Substitutions in a nanobody designed against Archease

The target is Archease from Thermoprotei.

Target sequence: MDTGTMGRIVEVEHTADVMYIVEAQSLEKLFEYAALGMFRYISPDLSRVSPIIGVELTCRGIDLENLLYRWLEDLIILHDTRGLVFSRFIVKGIYRVEEGGEQSYILKGFAAGERYDPRKHAPGIVVKAVTYSQMAIERVGDLWRVSIVLDI

Starting nanobody (VHH) binder, numbered sequentially along the chain: EVQLVESGGGVVQPGGSLRLSCAASGFTFSSYRMYWYRQAAGIERELIAAISITGYAYYVDSVKGRFTISRDNSENTMYLQMNSLRAEDTGLYYCARLAGDGRHYGPGGAMIWGQGTLVTVSS

Folding the sequences together gives this model.
Amino acid sequence: MDTGTMGRIVEVEHTADVMYIVEAQSLEKLFEYAALGMFRYISPDLSRVSPIIGVELTCRGIDLENLLYRWLEDLIILHDTRGLVFSRFIVKGIYRVEEGGEQSYILKGFAAGERYDPRKHAPGIVVKAVTYSQMAIERVGDLWRVSIVLDI
Amino acid sequence: EVQLVESGGGVVQPGGSLRLSCAASGFTFSSYRMYWYRQAAGIERELIAAISITGYAYYVDSVKGRFTISRDNSENTMYLQMNSLRAEDTGLYYCARLAGDGRHYGPGGAMIWGQGTLVTVSS
Repeated sequence: MDTGTMGRIVEVEHTADVMYIVEAQSLEKLFEYAALGMFRYISPDLSRVSPIIGVELTCRGIDLENLLYRWLEDLIILHDTRGLVFSRFIVKGIYRVEEGGEQSYILKGFAAGERYDPRKHAPGIVVKAVTYSQMAIERVGDLWRVSIVLDI
Repeated sequence: EVQLVESGGGVVQPGGSLRLSCAASGFTFSSYRMYWYRQAAGIERELIAAISITGYAYYVDSVKGRFTISRDNSENTMYLQMNSLRAEDTGLYYCARLAGDGRHYGPGGAMIWGQGTLVTVSS
């Protein structure tokens, strides 16, 4: 037996990505949980984030994946530029619309949280971007499911 | 070192147009969301627009429909096309990138700023 060689563990940052899966009974809930999942990377303990500052959002997308992408990107932009960490998400509705013979989707939503405070809120990671990598919104039985890859 | 250099500012009449450029170096430009801010005299810098790594554009209400943000990743350059300019658009225009390197110590971490380019809208 060879016990004289000390091994080495090297953490490889081979992926600047994290991936998570969301399932929900409706598209509105799927989008809400997608946002919640992303913000758990940004601040791991969202129970510490009081939902006292609310923001209304309207997003448009050419399909559901594009709509989800825009929903999550808009939330990141608000986080980055206004210093807000969100802990509550409401998707009031996702509406299919037709304009000039082309289908699109509109999301009307709401997010609530507070200004980030490093003395109160758990530190997480910087989400640089939402990606389309592996993003496919699917029906799985009675549930909607999507995989989300974040560039960190 | 990360550098952002704005250009394209100038003097223009109301209703006119300008196109600003932000030349980036010292980082992988295509991997970062990029921002335009502006600063009028006596006021803090304000966000105007953002562009994601895939080209998705975000605008604040005051410039929607008049301004267009874009990027050319092969030239490491972001642009701001400004149309239907108004006197209240006068100010210094800055491009910015989030300063973080993948570690998160809090939201709204420091931005890396360019030097700014002046836009003056006057008759």

All structures and outcomes are model-based predictions, untested by experiment.

(1) Here the binder substitutions p.Ser52Lys, p.Tyr58Val and p.His104Tyr are examined. Predicted binding is greatly diminished relative to the starting design, which remains the incumbent. In that design's CDR2, Ser52 hydrogen-bonds to target Tyr69 and Tyr58 rests against target Ile77, while His104 in CDR3 only grazes target Gly124. The variant cannot be placed reliably on the target, so its own contacts are unknown.

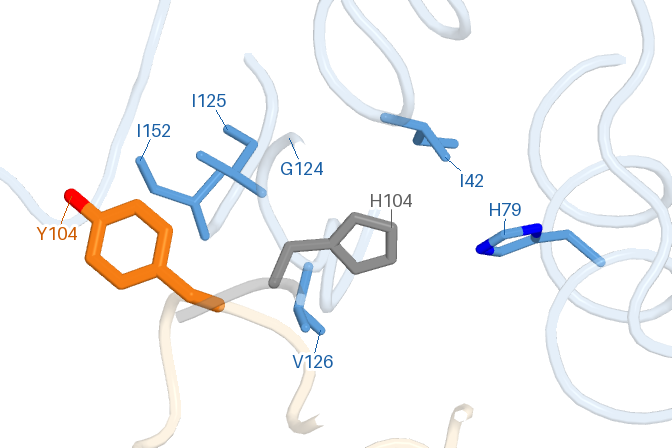
p.His104Tyr overlaid on the incumbent's pose, with the old side chain gray, the new one orange and target residues, including Gly124, Ile125 and Val126, blue. Only one of the repeated predictions is pictured each time, with dashes for its possible hydrogen bonds; a bond that most other predictions lack is treated as absent in the text.

(2) The variant carrying p.Arg33Asn, p.Leu98Val and p.Pro107Gly is predicted to bind far less tightly than the incumbent. Arg33 in CDR1 forms salt bridges with target Glu73 and Asp80, lies against target Ile76 and Ile77, and hydrogen-bonds to the backbone of target Lys128. In CDR3, Leu98 contacts target Val126, and Pro107 meets target His79, Val85 and Tyr116. No dependable complex emerges, plausibly because asparagine lacks arginine's charge and reach.

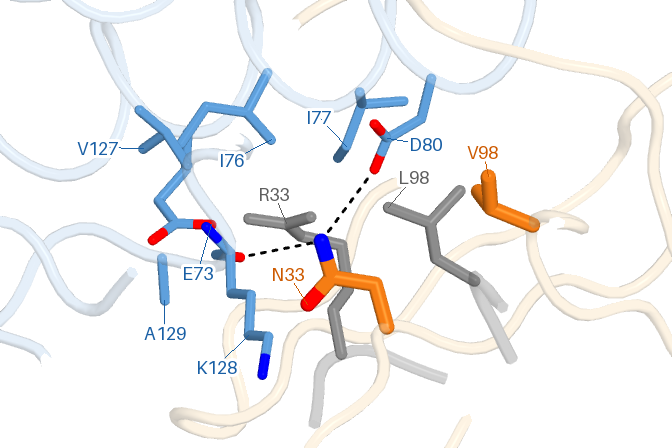
p.Arg33Asn and p.Leu98Val with target Glu73, Asp80 and Lys128.

(3) Seemingly, with p.Tyr35Met, p.Tyr56Phe and p.Tyr105Ala, modelled affinity is much lower than the incumbent's. Binder Tyr35 (CDR1) hydrogen-bonds to target Asp80 and binder Tyr56 (CDR2) to target Asp74, whereas binder Tyr105 (CDR3) has no stable partner. Neither methionine nor phenylalanine offers these carboxylates a hydroxyl, which may explain the loss, although the variant's binding mode is unresolved.

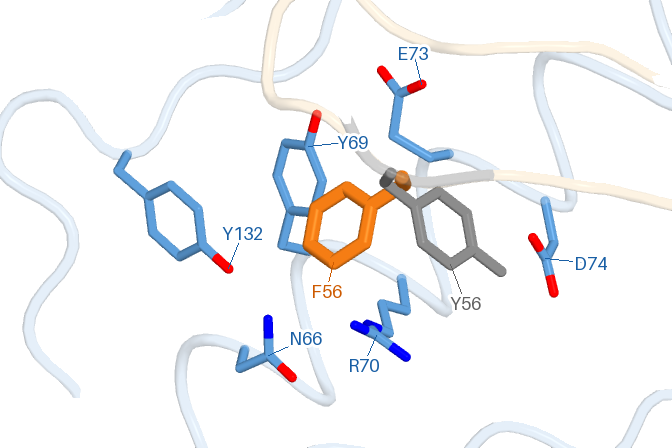
p.Tyr56Phe overlaid on the incumbent's pose, beside target Tyr69, Arg70 and Asp74.

(4) Here p.Ser31Phe, p.Tyr32Asn and p.Tyr58Phe are examined. Computed binding is sharply diminished. In the incumbent's CDR1, Tyr32 lies against target Lys128, which Ser31 only brushes. The variant adds bulk at position 31, removes the ring at 32 and takes the hydroxyl from 58. Its placement is too uncertain to show which change matters.

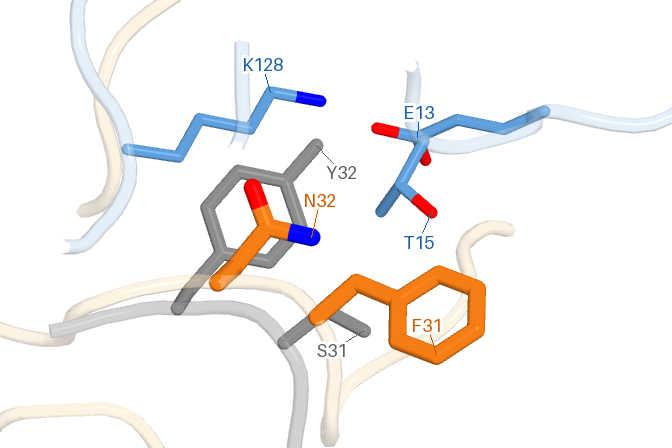
p.Ser31Phe and p.Tyr32Asn with target Glu13, Thr15 and Lys128.

(5) The variant carrying p.Tyr32Phe, p.Tyr56Arg and p.Arg103Thr is expected to bind much less tightly than the incumbent. Binder Tyr56 lies across the helical target residues Tyr69, Arg70, Glu73 and Asp74, while binder Arg103 makes no lasting contact. Position 32 stays aromatic, but an arginine at 56 could be repelled by target Arg70. No reliable structure is available to check this inference.

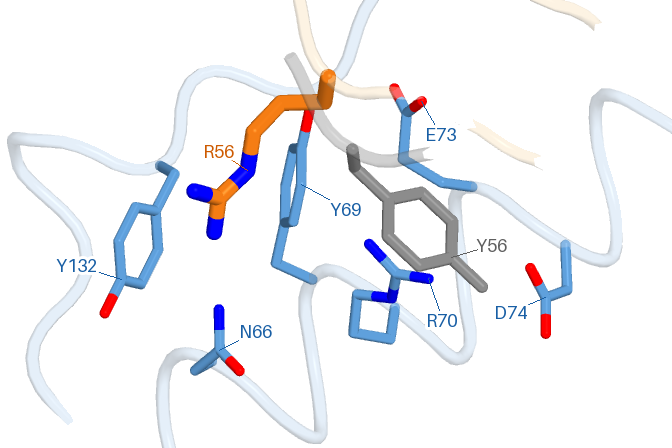
p.Tyr56Arg with target Tyr69, Arg70, Glu73 and Asp74.

(6) With p.Arg33Met, p.Tyr56Glu and p.Pro107Gln, predicted affinity is far lower than the incumbent's. Methionine could preserve some of binder Arg33's nonpolar contact with target Ile76 and Ile77, but not its salt bridges. The binder also gives up the contacting rings of Tyr56 and Pro107. No well-defined complex results, and these effects cannot be separated.

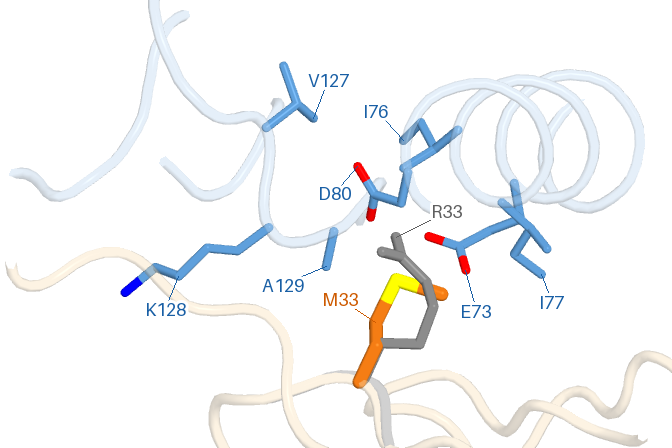
p.Arg33Met overlaid on the incumbent's pose, beside target Glu73, Ile76, Ile77 and Asp80.

(7) Here p.Arg33Tyr, p.Ile53Val and p.Arg103Asn are examined. Modelled binding is greatly diminished, and the binder's orientation is uncertain. Valine shortens the CDR2 side chain that touches target Ala129, and tyrosine puts a neutral ring where arginine pairs with target Glu73 and Asp80. Variants with an amide, a thioether or a ring at position 33 all fare badly, suggesting a need for the charge, though each has other substitutions.

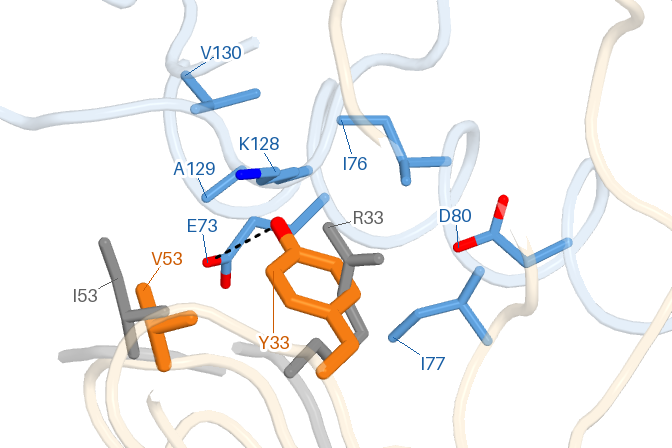
p.Arg33Tyr and p.Ile53Val with target Glu73, Asp80 and Ala129.

(8) The variant carrying p.Ser52Tyr, p.Pro107Ala and p.Gly108Asn is predicted to bind far less tightly than the incumbent. Tyrosine may be too large for the site where binder Ser52 hydrogen-bonds to target Tyr69. Replacing binder Pro107 and Gly108, both near target His79, could also reshape CDR3. Both ideas are tentative, as no credible binding geometry is obtained.

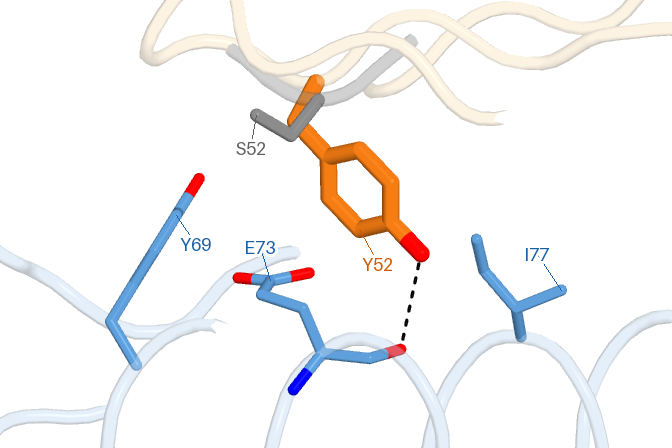
p.Ser52Tyr with target Tyr69, Glu73 and Ile77.

(9) Seemingly, with p.Ile53Arg, p.Leu98Tyr and p.His104Ile, computed affinity is much lower than that of the incumbent, still the starting design. Binder Ile53 and Leu98 meet the nonpolar target residues Ala129 and Val126, respectively, whereas binder His104 is peripheral. Larger, more polar side chains may fit poorly at 53 and 98, but the new contacts cannot be established.

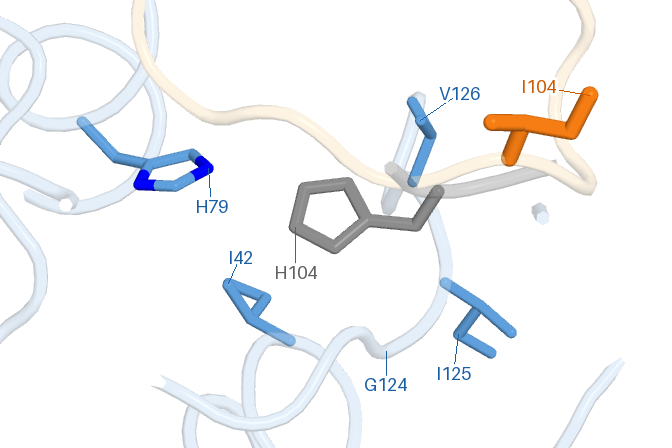
p.His104Ile with target Gly124, Ile125 and Val126.

(10) Here p.Tyr56Glu, p.Asp101Ser and p.Pro107Asn are examined. Predicted binding is enhanced, and this variant becomes the incumbent. Binder Glu56 gives up tyrosine's hydrogen bond to target Asp74 but stays against target Tyr69, forms a salt bridge with target Arg70 and hydrogen-bonds to target Asn66 and Tyr132. In CDR3, Ser101 grazes target Val126 and Lys128, where aspartate had no steady contact, and Asn107 keeps only target Tyr116 among proline's partners. Backbone hydrogen bonds appear from binder Ala57 to target Arg70 and from binder Gly102 to target Val126, while binder Thr54 loses its packing against target Tyr69. Charge pairing at 56 is a plausible, unisolated source of the gain. Its presence here suggests that variant 6 suffers from its other substitutions.

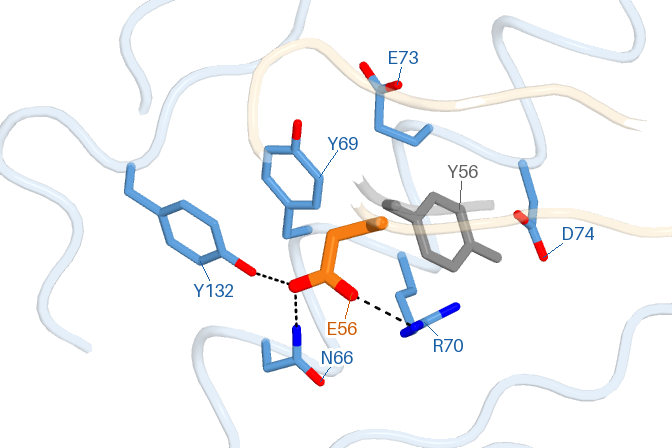
p.Tyr56Glu with target Asn66, Tyr69, Arg70 and Tyr132.

(11) The variant carrying p.Ser52Ile, p.Ile53Val and p.Gly109Ala is modelled to bind less tightly than the incumbent. Binder Ile52 contacts target Tyr69 and Glu73 but lacks serine's hydrogen bond, binder Val53 scarcely reaches target Ala129, and binder Ala109 settles against target Asp80. Target Tyr69 also loses its hydrogen bond with binder Thr54 and its packing with binder Glu56, and the backbone bond from binder Gly102 to target Val126 disappears. The added nonpolar contact apparently does not make up for these losses.

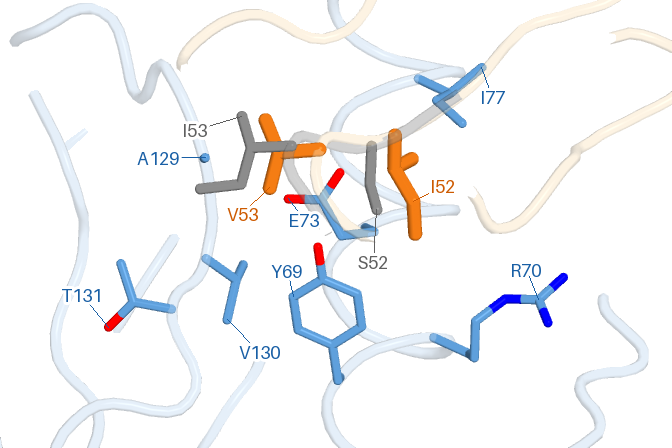
p.Ser52Ile and p.Ile53Val with target Tyr69, Glu73 and Ala129.

(12) Seemingly, with p.Leu98Thr, p.His104Lys and p.Gly106Pro, predicted affinity is about the same as that of the incumbent, which is retained. Binder Thr98 keeps leucine's contact with target Asp80 but loses target Val126. Binder Lys104 also loses Val126, along with the backbone hydrogen bond to target Gly124. In exchange, binder Pro106 lies against target Tyr116 and Pro123, binder Asn107 reaches target Val126, and the backbone of binder Gly108 hydrogen-bonds to target His79. Gains and losses may cancel.

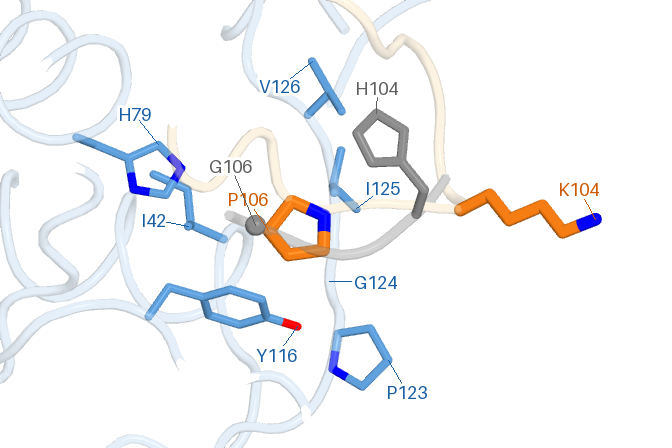
p.His104Lys and p.Gly106Pro with target Tyr116, Pro123, Gly124 and Val126.

(13) Here p.Ala50Val, p.Gly102Met and p.Met111Asn are examined. Computed binding is diminished. In the incumbent, Ala50 touches target Ile77, Gly102 pairs backbone to backbone with target Val126, and Met111 lies against target Asp80. A side chain at 102 could disfavor the conformation needed for that pairing, but the variant has no trustworthy placement to confirm it.

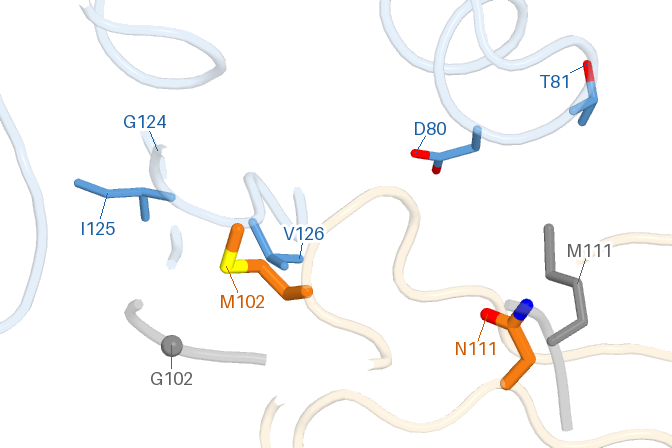
p.Gly102Met and p.Met111Asn overlaid on the incumbent's pose, beside target Asp80, Thr81 and Val126.

(14) The variant carrying p.Ile53Thr, p.Gly106Pro and p.Met111Phe is predicted to bind more tightly than the incumbent and replaces it. Binder Phe111 extends methionine's contact with target Asp80 to the neighboring Thr81. However, binder Thr53 only skims target Tyr69 and Ala129, binder Pro106 has no persistent partner, and binder His104 loses its backbone bond to target Gly124. The contacts do not readily explain the gain, though proline may help by stiffening CDR3.

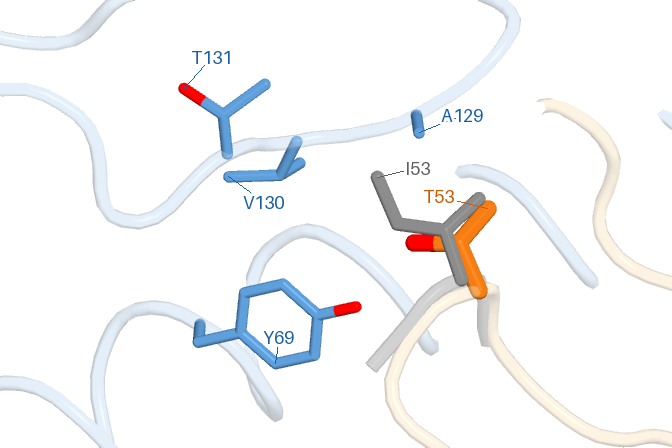
p.Ile53Thr with target Tyr69, Ala129 and Val130.

(15) With p.Thr54Ser, p.Leu98Ile and p.Phe111Met, modelled affinity is far higher than the incumbent's, and all three substitutions are carried forward. Binder Ser54 retains the hydrogen bond to target Tyr69 and adds contact with target Tyr132. Binder Ile98 reaches target Lys128 as well as Asp80, and binder Tyr35 gains packing against that aspartate. Restoring binder Met111 gives up contact with target Thr81, so phenylalanine is apparently dispensable. A closer fit at 54 and 98 may underlie the gain, but neither is tested alone.

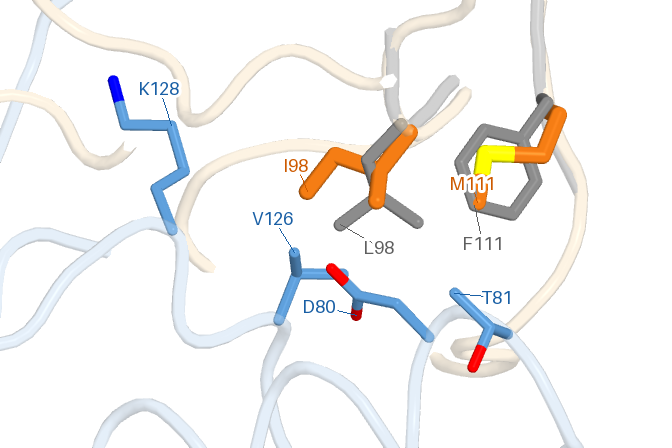
p.Leu98Ile and p.Phe111Met with target Asp80, Thr81 and Lys128.

(16) Here p.Tyr58Val, p.Ile98Val and p.Gly100Glu are examined. Predicted binding is greatly diminished. Binder Val58 still touches target Ile77, though it offers less surface than tyrosine. Binder Val98 keeps target Asp80 but loses Lys128, and binder Glu100 only grazes target Val126 and Lys128, forming no salt bridge. Smaller side chains may loosen the fit, but these modest contact changes do not fully explain so large a decline.

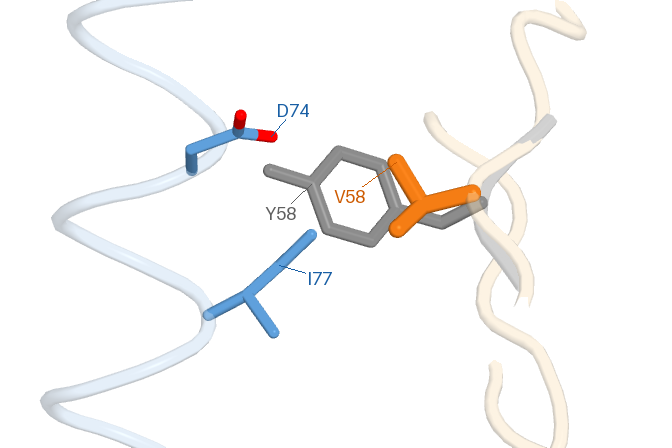
p.Tyr58Val with target Asp74 and Ile77.

(17) The variant carrying p.Tyr35Lys, p.Arg103Tyr and p.Pro106Val is expected to bind far less tightly than the incumbent. In the incumbent, Tyr35 hydrogen-bonds to target Asp80 and covers target Ile77 and Thr81, Arg103 now lies along target Ile125 and Ile152, and Pro106 meets target Tyr116. Lysine could in principle pair with the aspartate, but would probably not replace the ring's packing. The variant's own interface is undetermined.

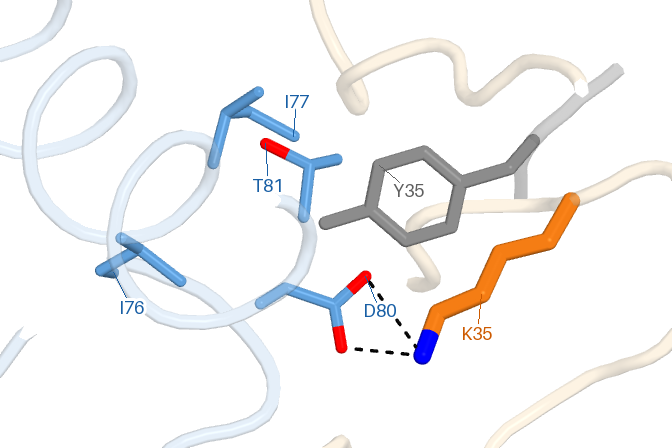
p.Tyr35Lys with target Ile77, Asp80 and Thr81.

(18) Seemingly, with p.Arg33Tyr, p.Tyr35Lys and p.Gly102Phe, computed affinity is much lower than the incumbent's. The positive charge and the ring in CDR1, both directed at target Asp80, effectively trade places, and the binder glycine paired with target Val126 acquires a bulky side chain. No convincing complex is found, consistent with the other variants altered at these positions.

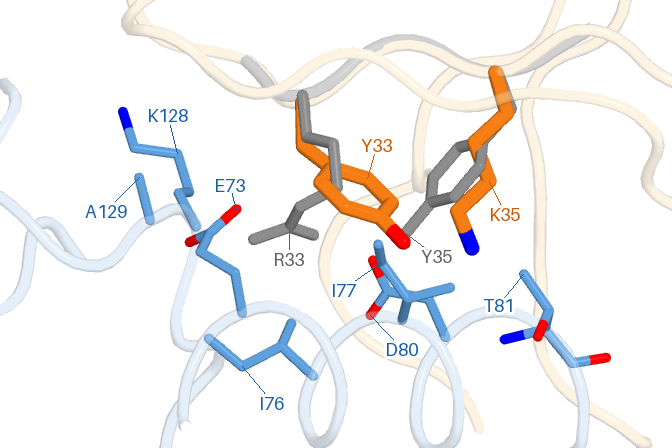
p.Arg33Tyr and p.Tyr35Lys overlaid on the incumbent's pose, beside target Glu73, Ile77, Asp80 and Thr81.

The best design overall is variant 15, which has a confidently modelled interface and is predicted to bind far more tightly than the starting design. It carries p.Ile53Thr, p.Thr54Ser, p.Tyr56Glu, p.Leu98Ile, p.Asp101Ser, p.Gly106Pro and p.Pro107Asn.

Final sequence: EVQLVESGGGVVQPGGSLRLSCAASGFTFSSYRMYWYRQAAGIERELIAAISTSGEAYYVDSVKGRFTISRDNSENTMYLQMNSLRAEDTGLYYCARIAGSGRHYPNGGAMIWGQGTLVTVSS

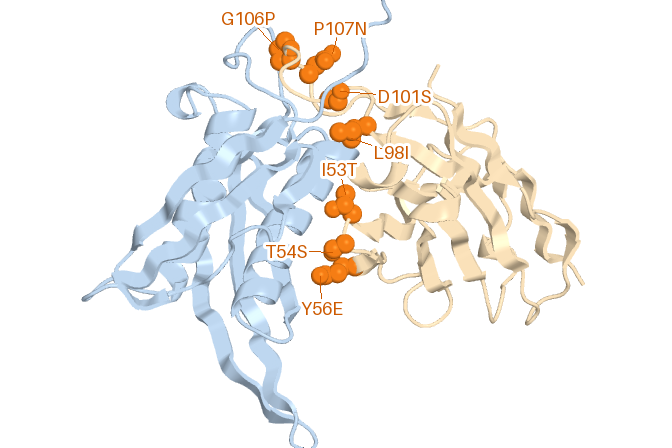
The whole final complex, with the target pale blue, the binder pale orange and the side chains that differ from the start as orange spheres.

Because every variant combines substitutions, preferences at single positions are inferences. The predictions favor a binder that grips the target's helical surface from Asn66 to Thr81. In CDR1, this means arginine at 33 to bridge target Glu73 and Asp80, tyrosine at 35 to offer a ring and a hydroxyl around target Asp80, and tyrosine at 32 beside target Lys128 and Glu13. In CDR2, they favor small hydroxyl side chains at 52 and 54 for target Tyr69, glutamate at 56 for target Arg70, Asn66 and Tyr132, and tyrosine at 58 over target Ile77.

In CDR3, the predictions favor isoleucine at 98 between target Asp80 and Lys128, glycine at 102 for backbone pairing with target Val126, and a sizeable nonpolar residue at 111 against target Asp80. Binder Thr53, Ser101, Pro106 and Asn107 are all accommodated. The changes they disfavor, at least in the combinations tried, are replacing binder Arg33 or Tyr35, adding bulk at 52 or 102, placing a positive charge at 56, and shrinking 58 or 98 to valine.